Nanobody variants against the bacterial phosphocarrier protein HPr

Target, HPr: MLSQEITIVNRLGLHARAAAQLVRMANEYPCDINLDKDGQISNAKSVMEVLMLGATSGTSLKISANGEKEDEALKAIIELFEARFNELE

Starting nanobody (both chains numbered sequentially): QVQLQESGGGLVQAGGSLRLSCTTSGFTSSIELLSWFRQAPGEEREFVGAIVVAFGLPYYADSVKGRFTISRDNAKNTFYLQMNSLKTEDTAVYYCAALVLNPRTGETTNYWGQGTQVTVSS

Computed backbone of the complex, before any changes:
């Protein structure tokens, strides 16, 4: 299992479109992928669970990947967060 | 400002059916998630089901899968909870909720209805 903390940098946070991109990316990988917001754990492969985090810009999350291709999965997801979910701000 | 109003609660016998309605008004274009929760006396509020507005896909708690169905009527700004095969443990106050995104600030806010009582008798 690998994990890394990241801070959300896009202005709208994990809103519907950002959440959809995250979920689509996470579903490309066979490993388990979770987001941890202050002890609230969400399955990164479920758009409902991601949205229910209510994670806004400036929120810190712990992202974990456990299983096959966990290295690739974690890297891809971190890059998506750092790219602001392809949003201009 | 989103306003939510539930209706359709009542008394029903076990095995019966009931349909709850939640009418939304205000800044409804900013709603990300429409949800149903329930709370029995002395218990914590329990997730029942939700629909992600952008995708129209419903999600259900395991305890209600196969018995409850969420649907929407966009023309009426209303979403529904169809409850079938009701059990006495489904007795609770049912709340609808909206998760609203402020498109200027990115902040999210939950708005709640007043609740509607569902009582399932044996």
């Amino acid at each position: 299992m690998l994990s890394q903390e990241i801070t959300i940098v896009n202005r709208l946070g994990l809103h519907a479109r950002a959440a959809a991109q995250l979920v689509r990316m996470a579903n490309e990988y066979p490993c388990d992928i979770n987001l941890d917001k202050d002890g609230q754990i969400s399955n990164a492969k479920s758009v409902m669970e991601v949205l229910m985090l209510g994670a806004t810009s400036g929120t810190s999350l712990k992202i974990s990947a456990n299983g096959e291709k966990e290295d690739e999965a974690l890297k891809a997801i971190i890059e998506l967060f750092e790219a602001r979910f392809n949003e201009l701000e | 400002q989103v306003q939510l109003q539930e209706s359709g609660g009542g008394l029903v016998q076990a095995g019966g059916s009931l349909r709850l309605s939640c009418t939304t008004s205000g800044f409804t274009s900013s709603i990300e998630l429409l949800s149903w929760f329930r709370q029995a006396p002395g218990e914590e509020r329990e997730f029942v089901g939700a629909i992600v507005v952008a995708f129209g896909l419903p999600y259900y708690a395991d305890s209600v899968k196969g018995r409850f169905t969420i649907s929407r009527d966009n023309a009426k700004n209303t979403f529904y909870l169809q409850m079938n095969s009701l059990k006495t443990e489904d007795t609770a106050v049912y709340y609808c909720a909206a998760l609203v995104l402020n498109p200027r600030t990115g902040e999210t806010t939950n708005y709640w209805g007043q609740g509607t009582q569902v009582t399932v008798s044996s």

All structures and effects on binding below are computed estimates, and none was measured.

The first trial made the binder substitutions V52->L in CDR2 and N102->S in CDR3. V52 had rested on target L51, while N102 grazed target L12. Compared with the starting parent, the pair produced looser predicted binding. No reliable pose emerged, so contacts could not explain the loss.

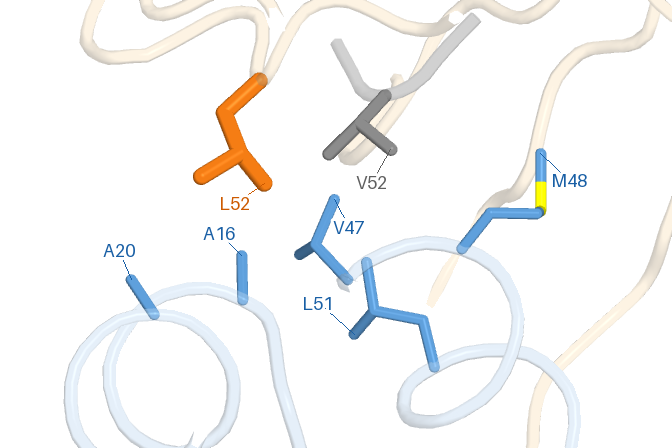
V52->L near target A16, A20, V47, M48 and L51, with the old side chain gray, the new one orange and target residues blue. Only one of the repeated predictions is pictured each time, with dashes for its possible hydrogen bonds; only those that persist from model to model count as bonds in the text.

Trial 2 combined F55->S in CDR2 with E107->D in CDR3. F55 had lain against target A20, and E107 had brushed target T56. All told, the variant was predicted to bind more weakly. Its placement was uncertain, but losing a nonpolar ring over A20 may have contributed.

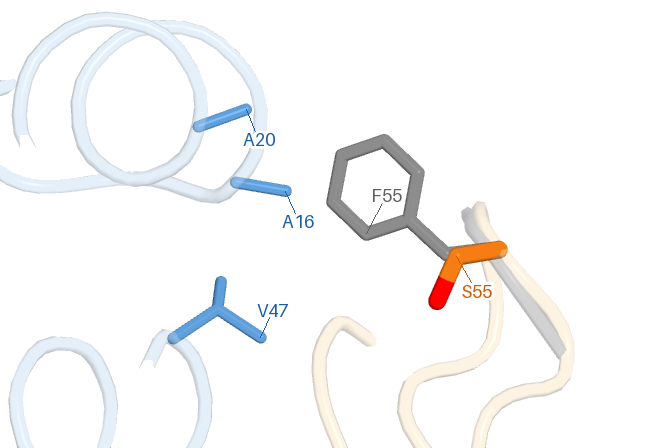
F55->S, laid onto the parent's pose, near target A16, A20 and V47.

Trial 3 made T108->F in CDR3, where threonine had scarcely reached target G54 and T56. The computed verdict was a large gain, and this became the parent. F108 packed against target H15, G54, A55 and T56, probably because the small glycine and alanine left room for a broad ring. Binder L33, V52 and F55 gained packing on target M52, M48 and A16, respectively, while binder E32 and Y59 lost packing on target A16 and V47.

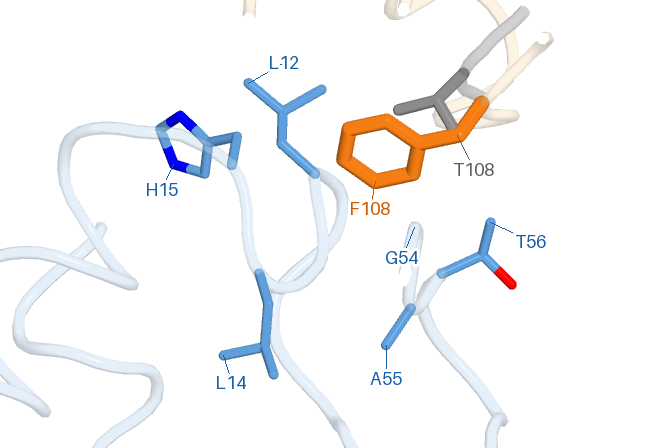
T108->F near target H15, G54, A55 and T56.

Trial 4 paired L33->I in CDR1 with L101->A in CDR3. L33 had touched target M52, and L101 target L12 and H15. The pair was strongly unfavorable for predicted binding. I33 reached target M48, L51 and M52, but A101 held no stable contact, and binder F47 and F55 lost target M52 and A16, respectively. Shortening L101 seemed the likelier cause, though it was not tested alone.

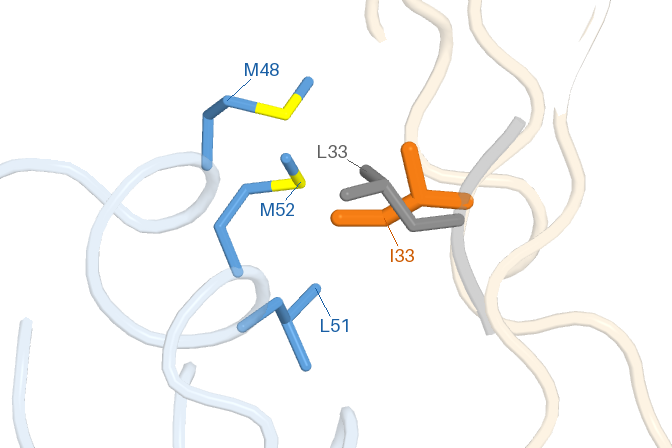
L33->I near target M48, L51 and M52.

Trial 5 made E32->L in CDR1 and V52->W. E32 had packed against target H15 and hydrogen-bonded to the A16 backbone, while V52 sat among target V47, M48 and L51. The prediction was a greatly impaired binder, with no dependable pose. Leucine's side chain cannot hydrogen-bond, and tryptophan may have crowded the target helix.

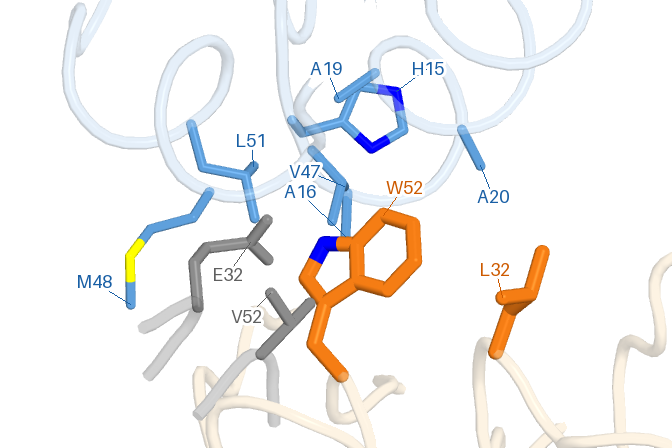
V52->W and E32->L near target H15, A16, V47, M48 and L51.

Trial 6 joined A54->V in CDR2 with F108->N. A54 had skimmed target A16, and F108 had covered target H15 and G54 through T56. Relative to the parent, these produced much looser modelled binding. The variant could not be placed reliably, but trading the ring for a small polar amide plausibly cost packing.

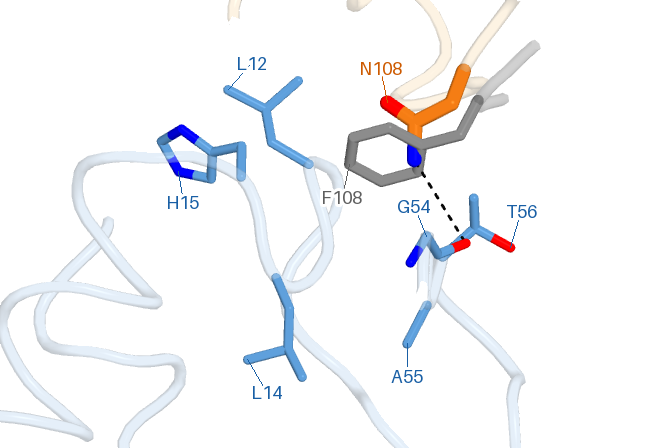
F108->N near target H15, G54, A55 and T56.

Trial 7 made P103->L and G106->P in CDR3. The P103 backbone had hydrogen-bonded to target R11, and G106 had only brushed target R11, L12 and T56. Overall, the variant was predicted to bind more strongly, and it became the parent. L103 kept the hydrogen bond and added packing on L12, P106 lay against R11 and L12, and binder L33 gained target M48. Extra nonpolar surface probably suited this target loop, and proline may have stiffened CDR3, but the two effects were not separated.

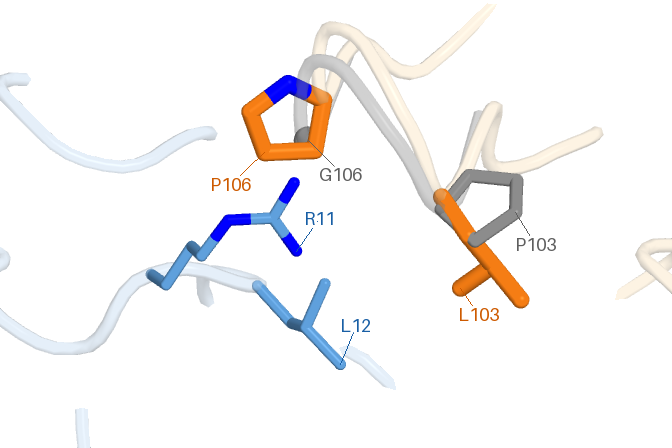
G106->P and P103->L near target R11 and L12.

Trial 8 combined Y59->D in CDR2 with L101->K. Y59 had leaned on target M48, and L101 on target L12 and H15. The computed result was a large loss. D59 still touched M48, but K101 kept only L12. Binder F47 lost M48, L103 lost L12, and R104 lost its backbone hydrogen bond to target R11. Either new charge may have been poorly suited to a site of nonpolar packing.

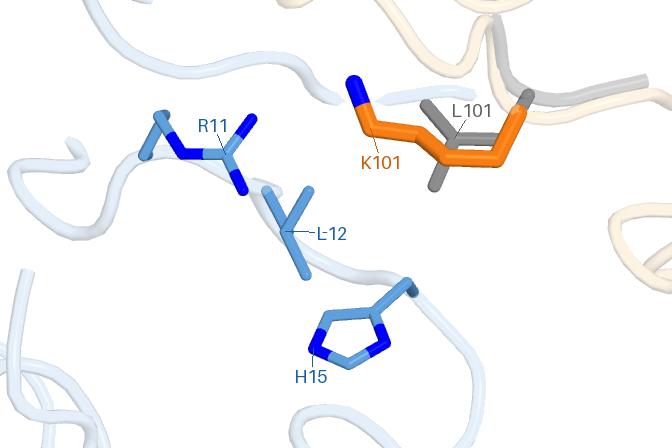
L101->K near target R11, L12 and H15.

Trial 9 made E32->Q alone, at the residue touching target H15 and bonded to the A16 backbone. It was roughly neutral for predicted binding and was not kept. Q32 retained the hydrogen bond without the H15 packing, suggesting that the negative charge was dispensable.

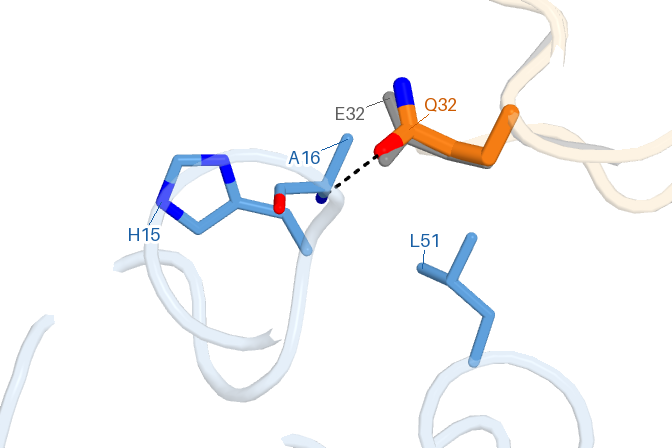
E32->Q near target H15, A16 and L51.

Trial 10 paired Y59->R with F108->T, replacing the rings on target M48 and on target H15 and G54 through T56. The modelled verdict was a greatly impaired binder. R59 stayed on M48, but T108 reached only G54. Binder F37 and F47 lost target M52 and M48, respectively, and L103 lost its bond to target R11. Reversing trial 3 probably explained at least part of the decline.

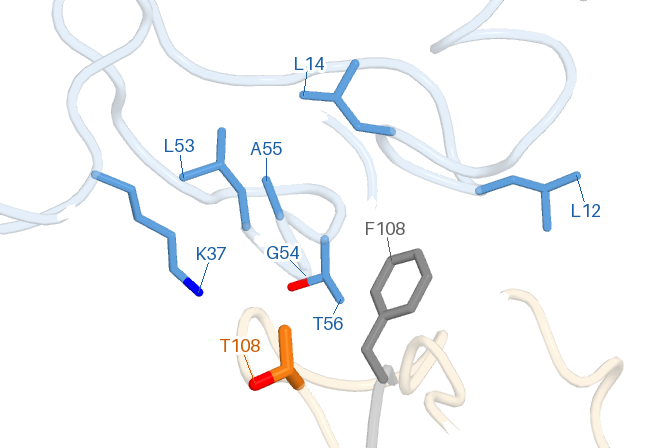
F108->T near target L12, L14, G54, A55 and T56.

Trial 11 combined E32->Q with P58->L in CDR2. E32 had engaged target H15 and A16, whereas P58 had no lasting target contact. Against the parent, the pair produced tighter predicted binding, and both were carried forward. Q32 kept both contacts, and L58 remained off the target. Nearby, binder L57 gained packing on target V47 and Y59 hydrogen-bonded to its backbone, although binder F37 and V52 lost target M52 and M48. Since E32->Q alone had been neutral, replacing the proline may have helped by letting its neighbors settle differently.

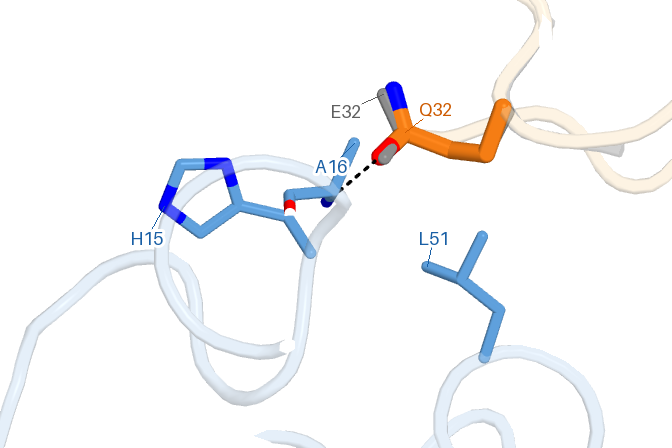
E32->Q beside target H15, A16 and L51.

Trial 12 made A54->L and G56->D in CDR2. A54 had grazed target A16, and G56 had made no consistent contact. On balance, the variant was expected to bind about as well as the parent, which stayed. L54 packed on A16, D56 remained unengaged, and binder V52 regained target M48. Both substituted positions were perhaps too peripheral to matter much.

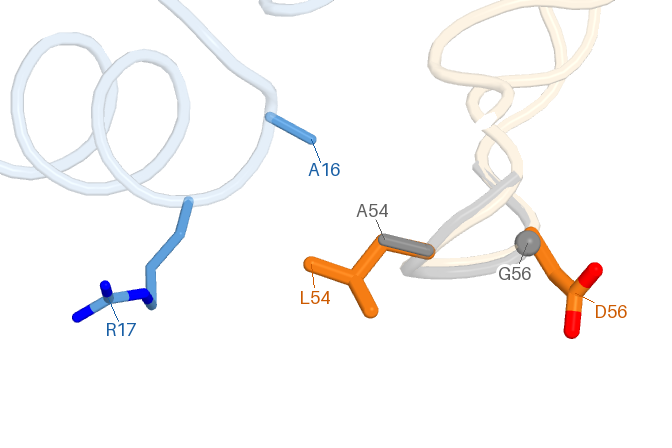
A54->L and G56->D near target A16 and R17.

Trial 13 made F108->Q alone, at the ring spanning target H15 and G54 through T56. The computed verdict was a loss. Q108 touched G54 and T56 and hydrogen-bonded to the A55 backbone, but left H15. Target M48 gained binder V52 and lost binder A50. The new polar bond apparently could not replace the ring's packing.

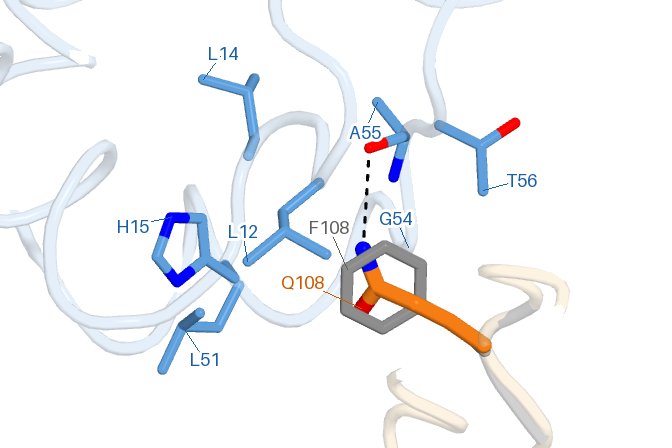
F108->Q near target H15, G54, A55 and T56.

Trial 14 isolated A54->L, at the alanine lightly touching target A16. It was about neutral for modelled binding and was not kept. L54 again packed on A16, suggesting that extra contact there was worth little.

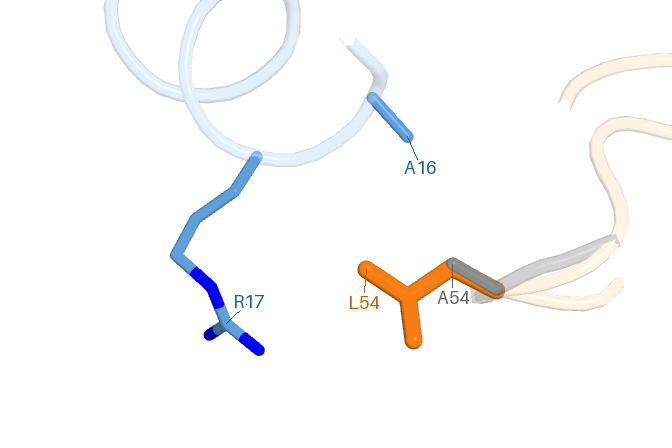
A54->L near target A16 and R17.

Trial 15 combined L103->E and P106->Y, whose old residues had both engaged target R11 and L12. The prediction was an impaired binder. Y106 packed on both and hydrogen-bonded to R11, and binder V52 regained target M48, but E103 made no lasting contact. Glutamate formed no salt bridge with R11, so giving up leucine's contacts may have outweighed the new bond. Losing proline's rigidity could also have mattered.

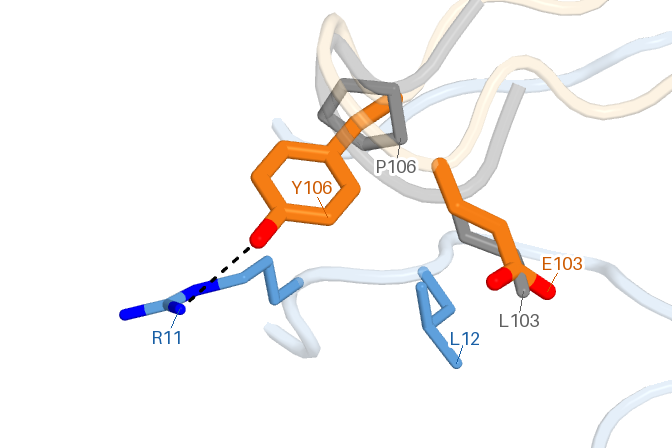
P106->Y and L103->E near target R11 and L12.

Trial 16 made P106->M and F108->I. P106 had rested on target R11 and L12, and F108 on target H15 and G54 through T56. The pair was strongly unfavorable for predicted binding. M106 kept both contacts, but I108 held only G54 and T56. Binder L101 and L103 lost L12, and L103 also lost its bond to R11. A branched residue replacing the flat ring, a more flexible loop, or both may have unsettled CDR3.

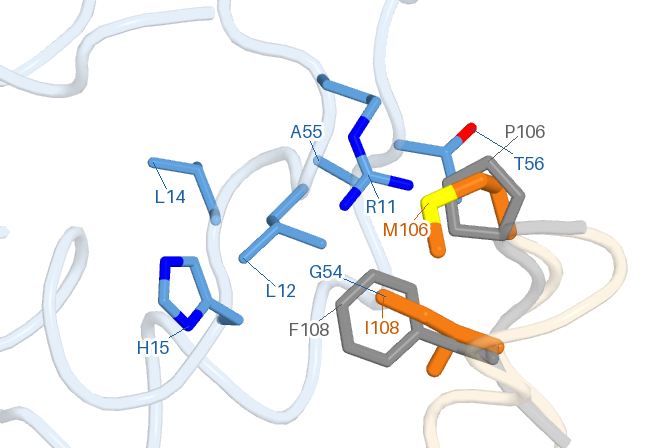
F108->I and P106->M near target R11, L12, H15, G54, A55 and T56.

Trial 17 paired Y59->D with F108->Y. Y59 had bonded to the target V47 backbone and packed on M48, while F108 covered target H15 and G54 through T56. In sum, the variant was predicted to bind far more weakly. Y108 kept all that packing and added hydrogen bonds to the target backbone at L12, L14 and H15, whereas D59 kept M48 but lost the V47 bond. This pointed toward the aspartate, though a cost of burying tyrosine's hydroxyl could not be excluded.

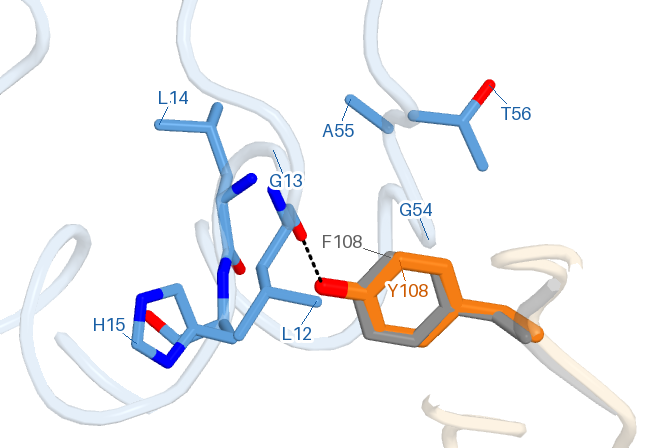
F108->Y near target L12, L14, H15, G54, A55 and T56.

Trial 18 combined Y59->R and L101->A. Y59 had engaged target V47 and M48, and L101 target L12 and H15. The computed verdict was a large loss, without a trustworthy pose. Disturbing CDR2 and CDR3 together may have removed too much support.

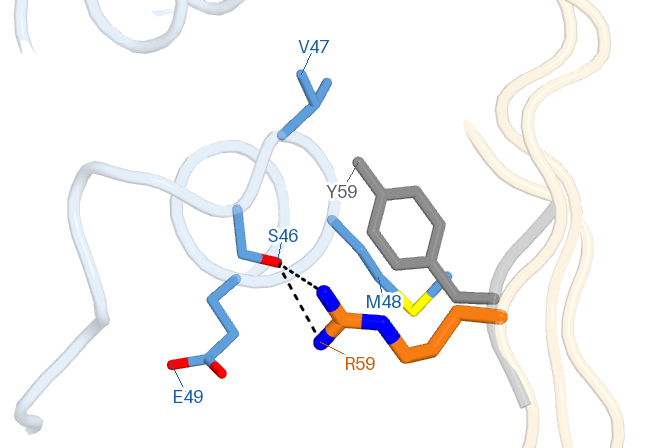
Y59->R near target S46, V47, M48 and E49.

The best design came from trial 11, carried E32->Q, P58->L, P103->L, G106->P and T108->F, and was predicted to bind far better than the start, with a confidently modelled interface: QVQLQESGGGLVQAGGSLRLSCTTSGFTSSIQLLSWFRQAPGEEREFVGAIVVAFGLLYYADSVKGRFTISRDNAKNTFYLQMNSLKTEDTAVYYCAALVLNLRTPEFTNYWGQGTQVTVSS

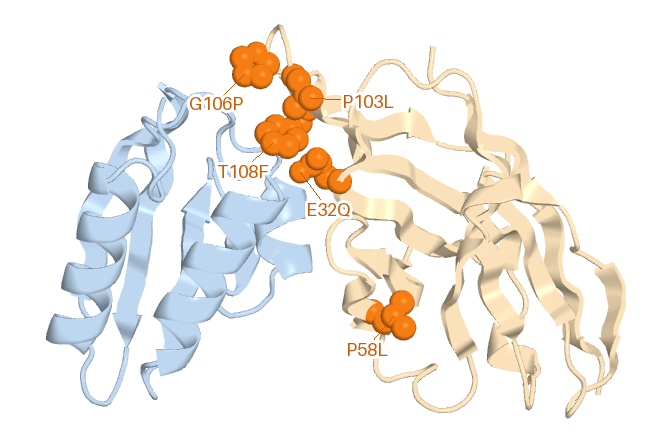
The final complex, with HPr pale blue, the nanobody pale orange and side chains differing from the start as orange spheres.

The predictions favored a largely nonpolar binder surface with a few hydrogen bonds involving backbone. The clearest preference was phenylalanine at binder position 108, against target H15 and G54 through T56. Binder L101, L103 and P106 covered the target loop around L12. Binder L33, F47, A50, V52, L57, Y59 and L99 covered the target helix bearing V47, M48, L51 and M52, and F55 met target A16 and A20. Binder position 32 accepted glutamate or glutamine for bonding to the A16 backbone, and leucine at 58 accompanied added contact with V47.

The predictions argued against losing the ring at binder position 108 and gave no reward for leucine at 54. On the weaker evidence of paired substitutions, they also disfavored charges at 59, 101 and 103, smaller residues at 55 and 101, and larger ones at 52.